The surface that this binder covers on a glutaredoxin family protein from Chloroflexota is made mostly of loops, where tyrosine, leucine and proline side chains lie close to charged ones. Every structure and every change in binding described here is computed, not measured.

The target sequence: MAQDHLVSGEASLTAMQVFVYSKPDCHLCDELKAELAVLQAEVDFTWVERNILEDPALYERFRYLIPVLEIPNGPLLYPPHDRGQLREALLAAQESGNTR

The starting binder, a 94-residue miniprotein and our first lead: SLLEELRALARAAGSGIEILRAGVELLEAMYRRNEGLSDEEVEEAIDAMMELLRAFPPDPEADDPEEAMSPEERALRIRAVQVADLFRARRRRQ

The predicted pose of the binder on its target:
């Protein structure tokens, strides 16, 4: 079979982008990001981190809820986070996007 | 109506976790019934829930959520915002 050139460009152009709401010195936030990095081997997505300390509206909304994961077209995910829940949510969102 | 009950709880002077629990359960029931709430009624329900959350402020001296409130209070707060998010998502589809 062809080695690798068929896949690289197509996957990166369609990768789902999610958002992580966090702050510095937050060990639960670090744990969520570590889980997302592992899940990137299974699900094609990227994430952008939003530091809530840099935005008063985000701070007011999320300071007692972090780490929060926002997946497009889905509800926000709040603690506790586990890998199974995260995987299912990411796959569900990806499948909805693919059927569009 | 469930909306009137939620508004009444939001105005009640704060006592304990039981008022917070009752409010969260009402908001969840409103969502599950998928009643024909107008956009305005949905916003009023969300606003009333946010008012209720403010009536039970976390410890302002705490930096971390686990220090600011009990695990039960935190779980109830998370449930409330989850249902509010679900209402907002449902409206975006409309």

At the start, a binder loop gathers P58, P65, A68 and M69 around target Y64, while its D64 forms a salt bridge with target K23. From the binder's fourth helix, R74 hydrogen-bonds to the target backbone at Y64 and I66, and I78, V81, Q82 and D85 meet target Y78. Edits always refer to the binder, and each variant is made from the current lead, which changes only when a variant improves on it.

Is P65→D/D85→K/L86→V a gain or a loss for binding, in your view? Seemingly a large loss in predicted binding. In the current lead, binder P65 rests against target Y64 and D85 hydrogen-bonds to target Y78, while L86 makes no lasting contact. The variant cannot be placed reliably on the target, perhaps because the charge changes beside both tyrosines at once.

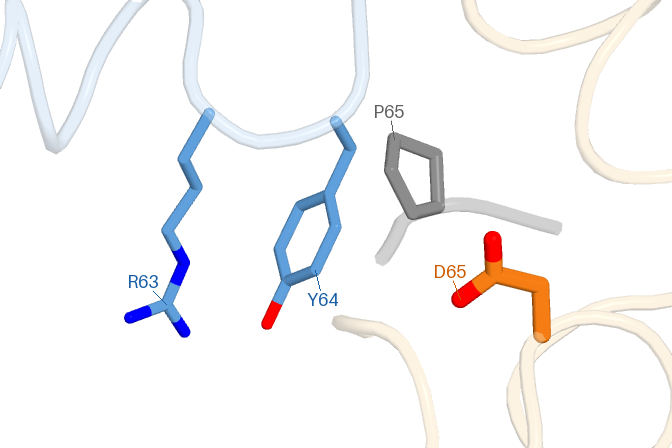
P65→D is overlaid on the earlier pose near target R63 and Y64, with the old side chain gray, the new one orange and target residues blue. These views use one predicted model apiece and draw its polar contacts as dashes; a bond that most other predictions lack is treated as absent in the text.

Can you explain what I78→E/Q82→F does to binding? It severely impairs predicted binding. Binder I78 ordinarily lies against target Y78 and P79, and Q82 against the same tyrosine. No dependable pose remains. Burying a carboxylate against those rings could be costly, though the bulky phenylalanine may share the blame.

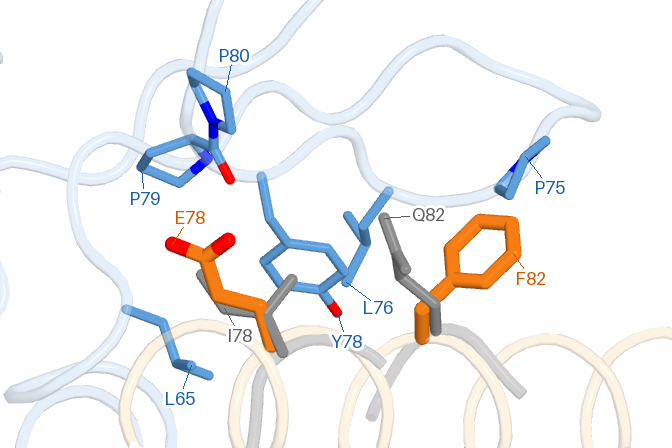
I78→E/Q82→F is overlaid on the earlier pose beside target L65, Y78 and P79.

Would D64→E/E66→R/A68→E bind more weakly than the current lead, or more strongly? More weakly, by the prediction. Binder E64 only grazes target K23 and R63, giving up the salt bridge. Position 66 loses its faint touch on target L28, and position 68 leaves target Y64. The binder shifts, gaining contacts that include a salt bridge from R54 to target E60, but these apparently do not repay the losses, which extend to target I66, Y78 and P79.

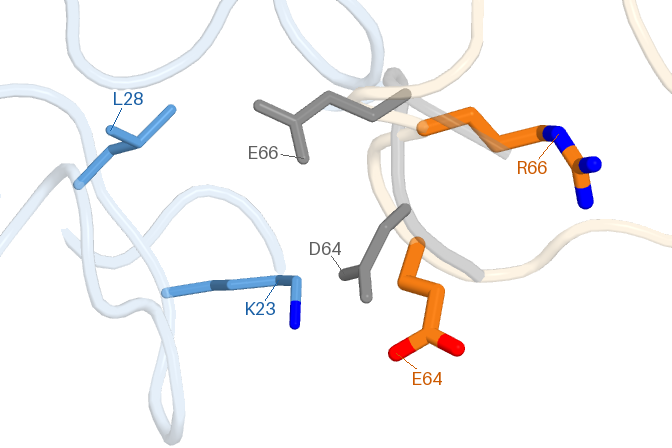
D64→E/E66→R is shown with target K23 and L28.

Does D63→N/I78→F/R92→V leave binding intact? No, modelled binding falls sharply, and the variant has no trustworthy pose. Binder D63 only brushes target K23, and R92 has no regular partner. Suspicion therefore falls on position 78, where a phenyl ring may fit poorly against target Y78 and P79.

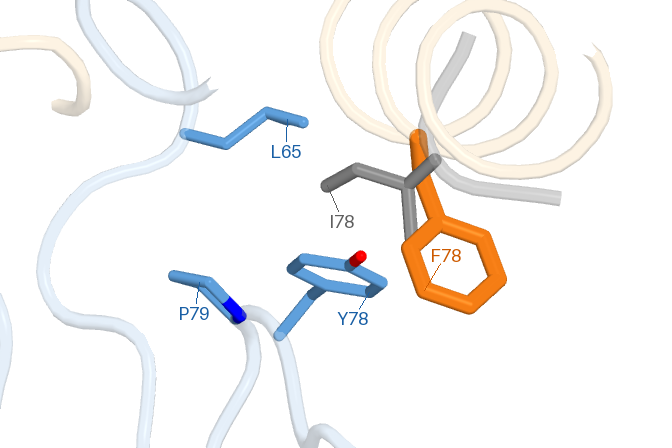
I78→F is shown with target L65, Y78 and P79.

What is the expected binding outcome of I78→L/Q82→R? Greatly diminished binding is predicted, with no clear placement on the target. Leucine keeps binder position 78 nonpolar but moves its branch point, while arginine brings length and charge to where Q82 meets target Y78. Either could spoil a close fit.

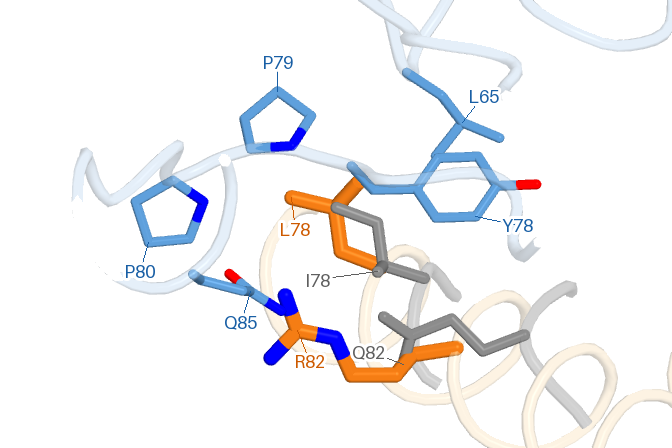
I78→L/Q82→R appears with target L65, Y78 and P79.

Would you call D63→E/E66→D/R74→E a gain or a loss? It is predicted to be a heavy loss, with the pose left uncertain. The two loop edits preserve charge at positions that hardly meet the target. The likelier culprit is binder position 74, since glutamate cannot donate the hydrogen bonds that arginine offers the backbone of target Y64 and I66.

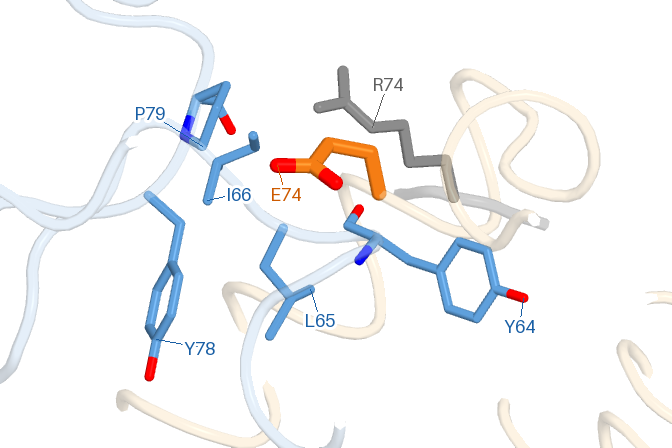
R74→E is overlaid on the earlier pose near target Y64, L65 and I66.

What does V81→L/R92→N do to binding? It badly impairs computed binding. Binder V81 nestles against target L65 and Y78, whereas R92 holds nothing steadily. The variant's pose is unresolved, but a plausible reading is that position 81 has little room for an extra carbon.

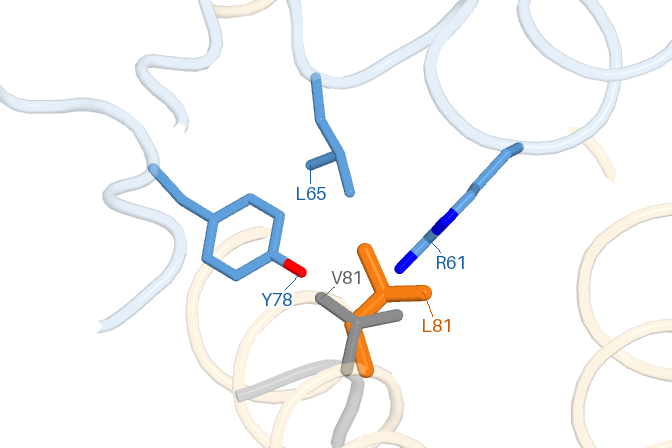
V81→L is shown with target R61, L65 and Y78.

Should D63→E/D85→N bind more weakly or more strongly than the current lead? Much more weakly, the prediction says, and no convincing complex emerges. Binder D63 only skims target K23, but D85 hydrogen-bonds to target Y78. Asparagine has nearly the same shape without the charge, so the tyrosine may prefer a carboxylate partner, although the loop edit could also matter.

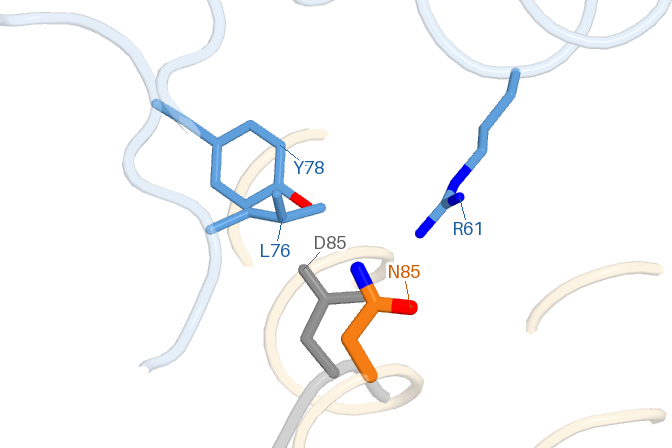
D85→N is overlaid on the earlier pose beside target R61, L76 and Y78.

Does binding survive D64→E/R77→A/R92→M intact? No, it is predicted to suffer greatly, leaving no reliable pose. Neither binder arginine has a lasting target contact, while D64 pairs with target K23. Both variants carrying glutamate at binder position 64 fare poorly, hinting that length matters even when charge is kept, but neither tests it alone.

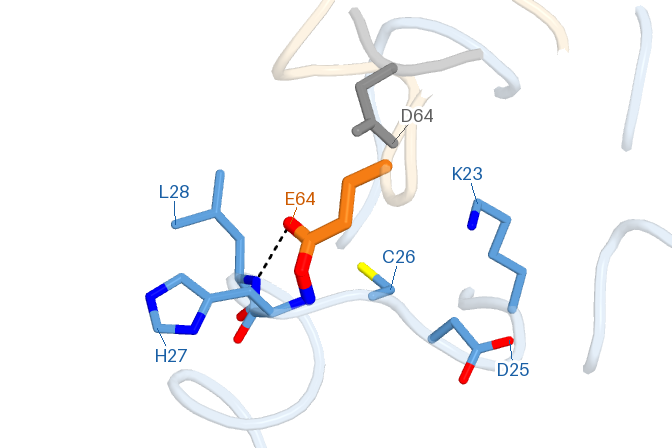
D64→E appears with target K23, C26 and H27.

What should we expect of A68→S/V81→F/L86→F? Steeply diminished binding, as modelled, with no settled placement. Serine adds polarity where binder A68 touches target Y64, and L86 has no consistent partner. Phenylalanine at position 81 may crowd target L65 and Y78, as leucine may do there.

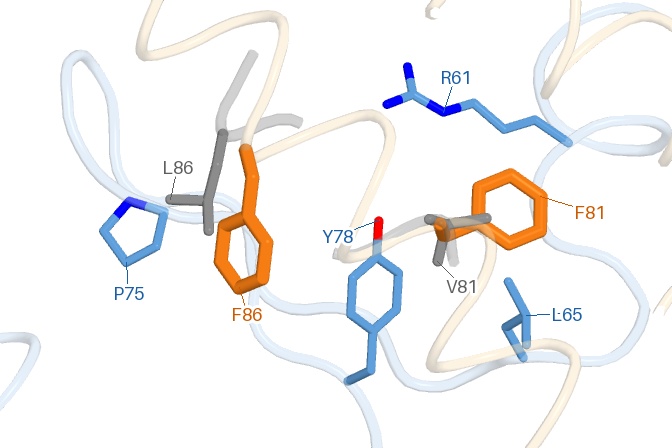
V81→F/L86→F is shown with target R61, L65 and Y78.

Is P58→I/R74→F/D85→E a gain or a loss? Seemingly a major loss in computed binding. The edits replace a binder proline lying against target Y64, remove the arginine's bonds to the target backbone and lengthen the acid facing target Y78. With three contacts altered and no credible pose, we cannot assign the damage to any one.

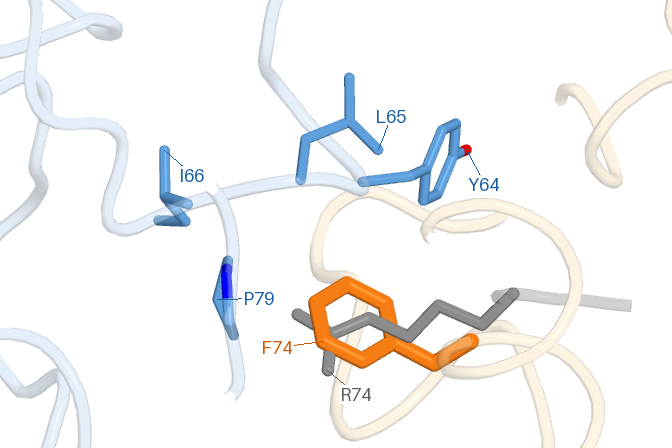
R74→F appears with target Y64, L65, I66 and P79.

How does M69→W/D85→V affect binding? It strongly impairs predicted binding, and the binder's position becomes unclear. Tryptophan is bulkier and stiffer than the methionine that touches target Y64, and valine cannot make the side-chain hydrogen bond to target Y78. Either change could account for the result.

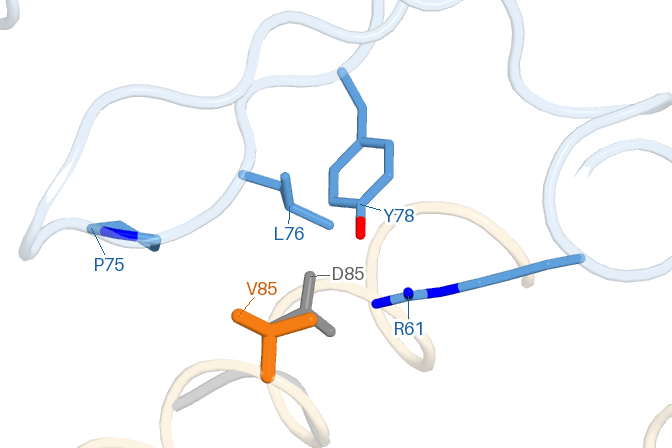
D85→V is overlaid on the earlier pose near target R61, L76 and Y78.

Would E66→I/M69→K hold the target more weakly or more strongly? Far more weakly, by the computation, with no dependable pose. Binder E66 scarcely reaches target L28, whereas M69 helps enclose target Y64. Lysine has similar reach to methionine, but its charge may be unwelcome in that largely nonpolar cluster.

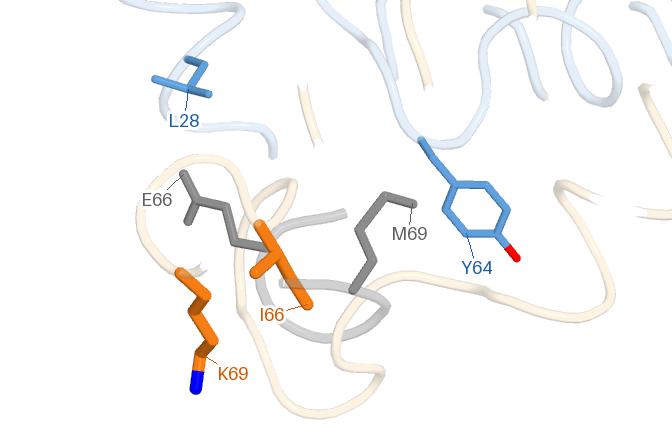
E66→I/M69→K is shown with target L28 and Y64.

Does R74→F/V81→A leave binding intact? Yes, and it improves predicted binding, so this variant becomes the current lead. Binder position 74 trades hydrogen bonds to the target backbone for packing against target L28 and P79, nonpolar partners that suit a phenyl ring. The smaller A81 still meets target L65 and Y78.

Elsewhere, binder D63 gains a backbone hydrogen bond to target K23, D64 settles against target C26, and P65 reaches target I66. The D64 salt bridge goes, as does the contact from I78 to target P79. Neither edit can claim the gain alone, but R74→F also appears in an earlier heavy loss, so its companions evidently matter.

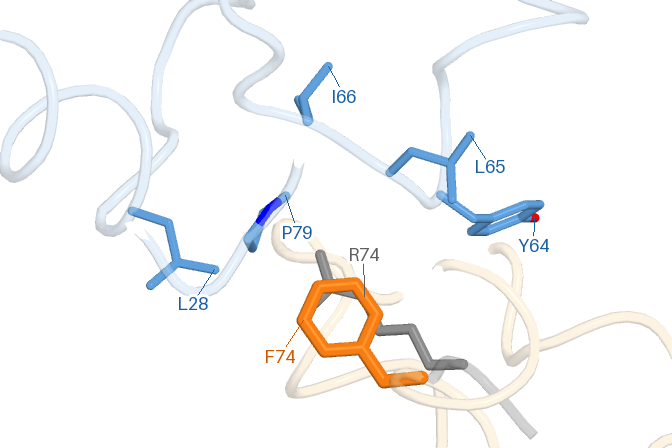
R74→F is shown with target L28, Y64, I66 and P79.

What outcome do you expect from P58→F/P65→L/A81→D? Sharply diminished binding is predicted, without a firm pose. Both binder prolines lie against target Y64, and P65 also meets target I66. Replacing them may loosen the loop, while aspartate at position 81 would press a charge against target L65 and Y78.

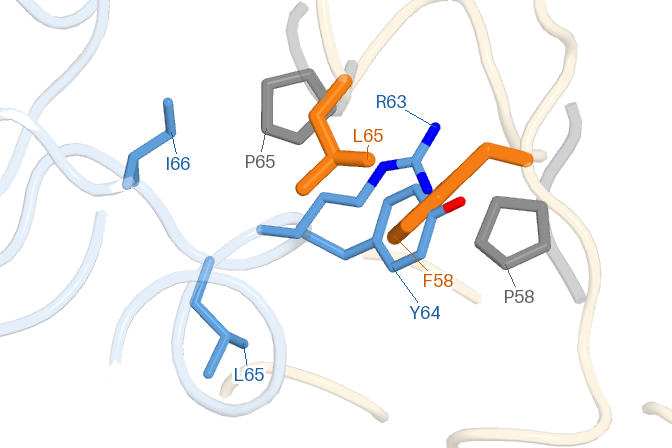
P58→F/P65→L is overlaid on the earlier pose beside target Y64 and I66.

Do you take G14→L/I19→A/F87→M for a gain or a loss? Seemingly a gain in modelled binding, and all three edits join the current lead. None of these positions steadily touches the target, before or after. Yet binder A62 gains a backbone hydrogen bond to target R63, and D63 now lies against target D25 despite their like charges. A subtle adjustment of the binder's fold is possible, but the contacts do not reveal the cause.

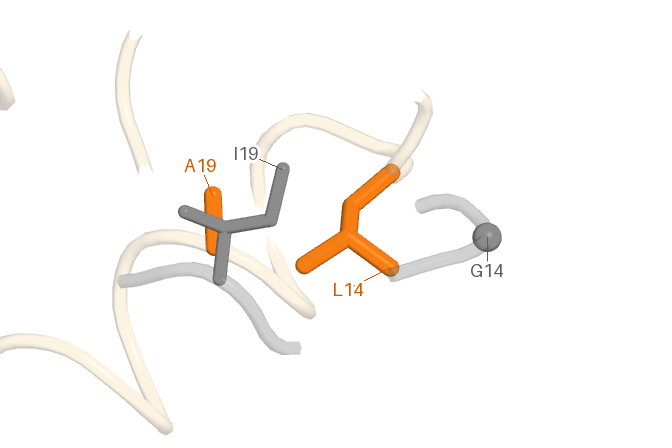
G14→L/I19→A is shown, with no target residue near enough to draw.

Can you say what L52→I/L53→M does to binding? It impairs predicted binding. These positions in the binder's third helix have no lasting target contact in either form. Even so, A62 loses its bond to target R63, and D63 loses the salt bridge it makes to target K23 in the current lead, along with its close approach to the charge of target D25. Packing within the binder may help position that loop.

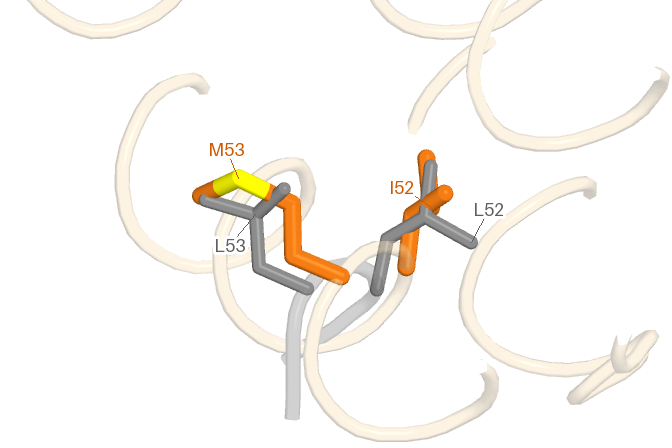
L52→I/L53→M appears, with no target residue close enough to include.

Will D59→E/Q82→S/D85→A bind more weakly than the current lead, or more strongly? Much more weakly, as computed, and its placement is unresolved. Binder D59 merely grazes target R63 and Y64, but Q82 and D85 both rest against target Y78. Shortening both probably uncovers that ring, and alanine cannot keep the aspartate's hydrogen bond.

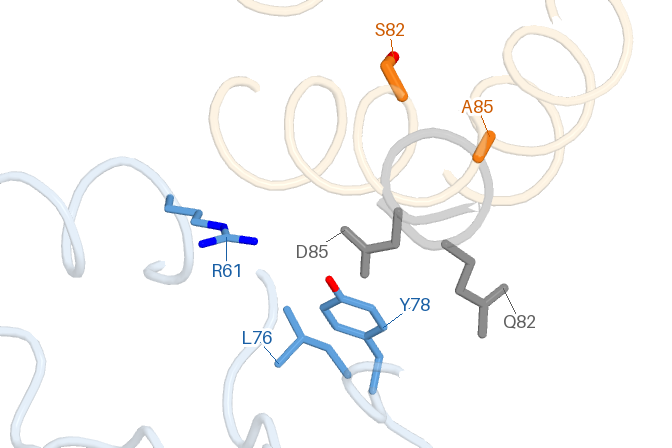
Q82→S/D85→A is overlaid on the earlier pose near target R61, L76 and Y78.

Does L14→P/F74→R leave binding intact? No, predicted binding drops steeply. The restored arginine hydrogen-bonds to the backbone of target I66 but gives up the packing against target L28 and P79. Binder A62 and D63 also lose their bonds to target R63 and K23. This fits a preference for phenylalanine in this design, though proline at position 14, still without a steady target contact, could disturb the fold.

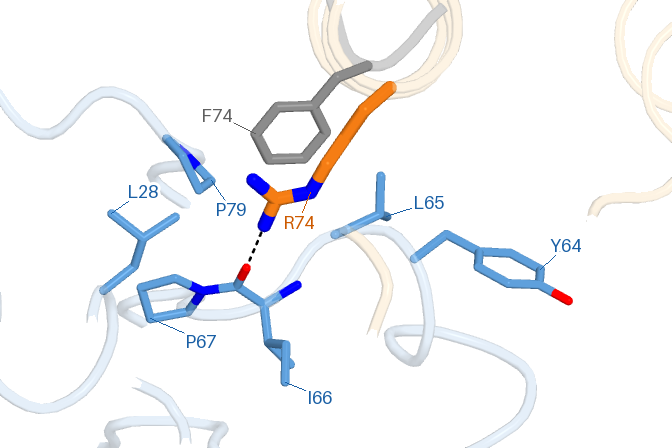
F74→R is shown with target L28, I66 and P79.

The best design overall carries G14→L/I19→A/R74→F/V81→A/F87→M. It is predicted to bind far better than the start, with a confidently modelled interface.

Its sequence: SLLEELRALARAALSGIEALRAGVELLEAMYRRNEGLSDEEVEEAIDAMMELLRAFPPDPEADDPEEAMSPEEFALRIRAAQVADLMRARRRRQ

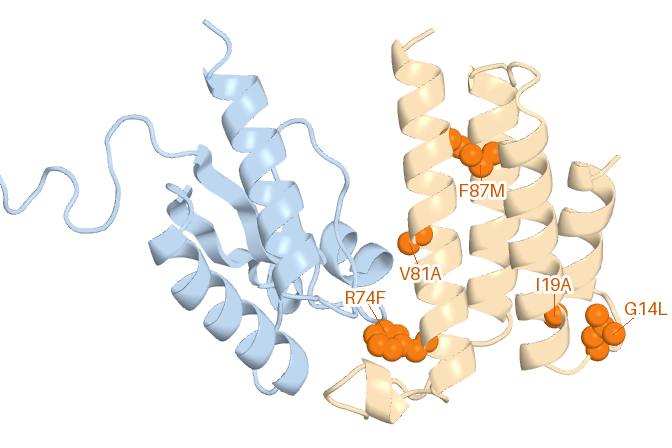
The whole final complex shows the target in pale blue and the binder in pale orange, with side chains that differ from the start as orange spheres.

So what does this target want from a binder? The predictions favor close packing around its tyrosines Y64 and Y78. Binder P58, P65, A68 and M69 give the first a nonpolar surround. The second is met by a branched I78, a small A81, Q82 and a hydrogen-bonding D85, while the aromatic F74 covers target L28 and P79. Polar contacts complete the interface, joining binder R54 to target E60, A62 to target R63, D63 to target K23, and D64 to the backbone of target H27.

The predictions disfavor variants that put bulk or charge at binder position 81, lengthen D64, or replace I78, Q82, D85, M69 or the prolines at 58 and 65, even when the substitute is chemically similar. Positions away from the interface deserve attention too, since they move predicted binding in both directions. Because every variant combines edits, each preference for a single side chain remains an inference.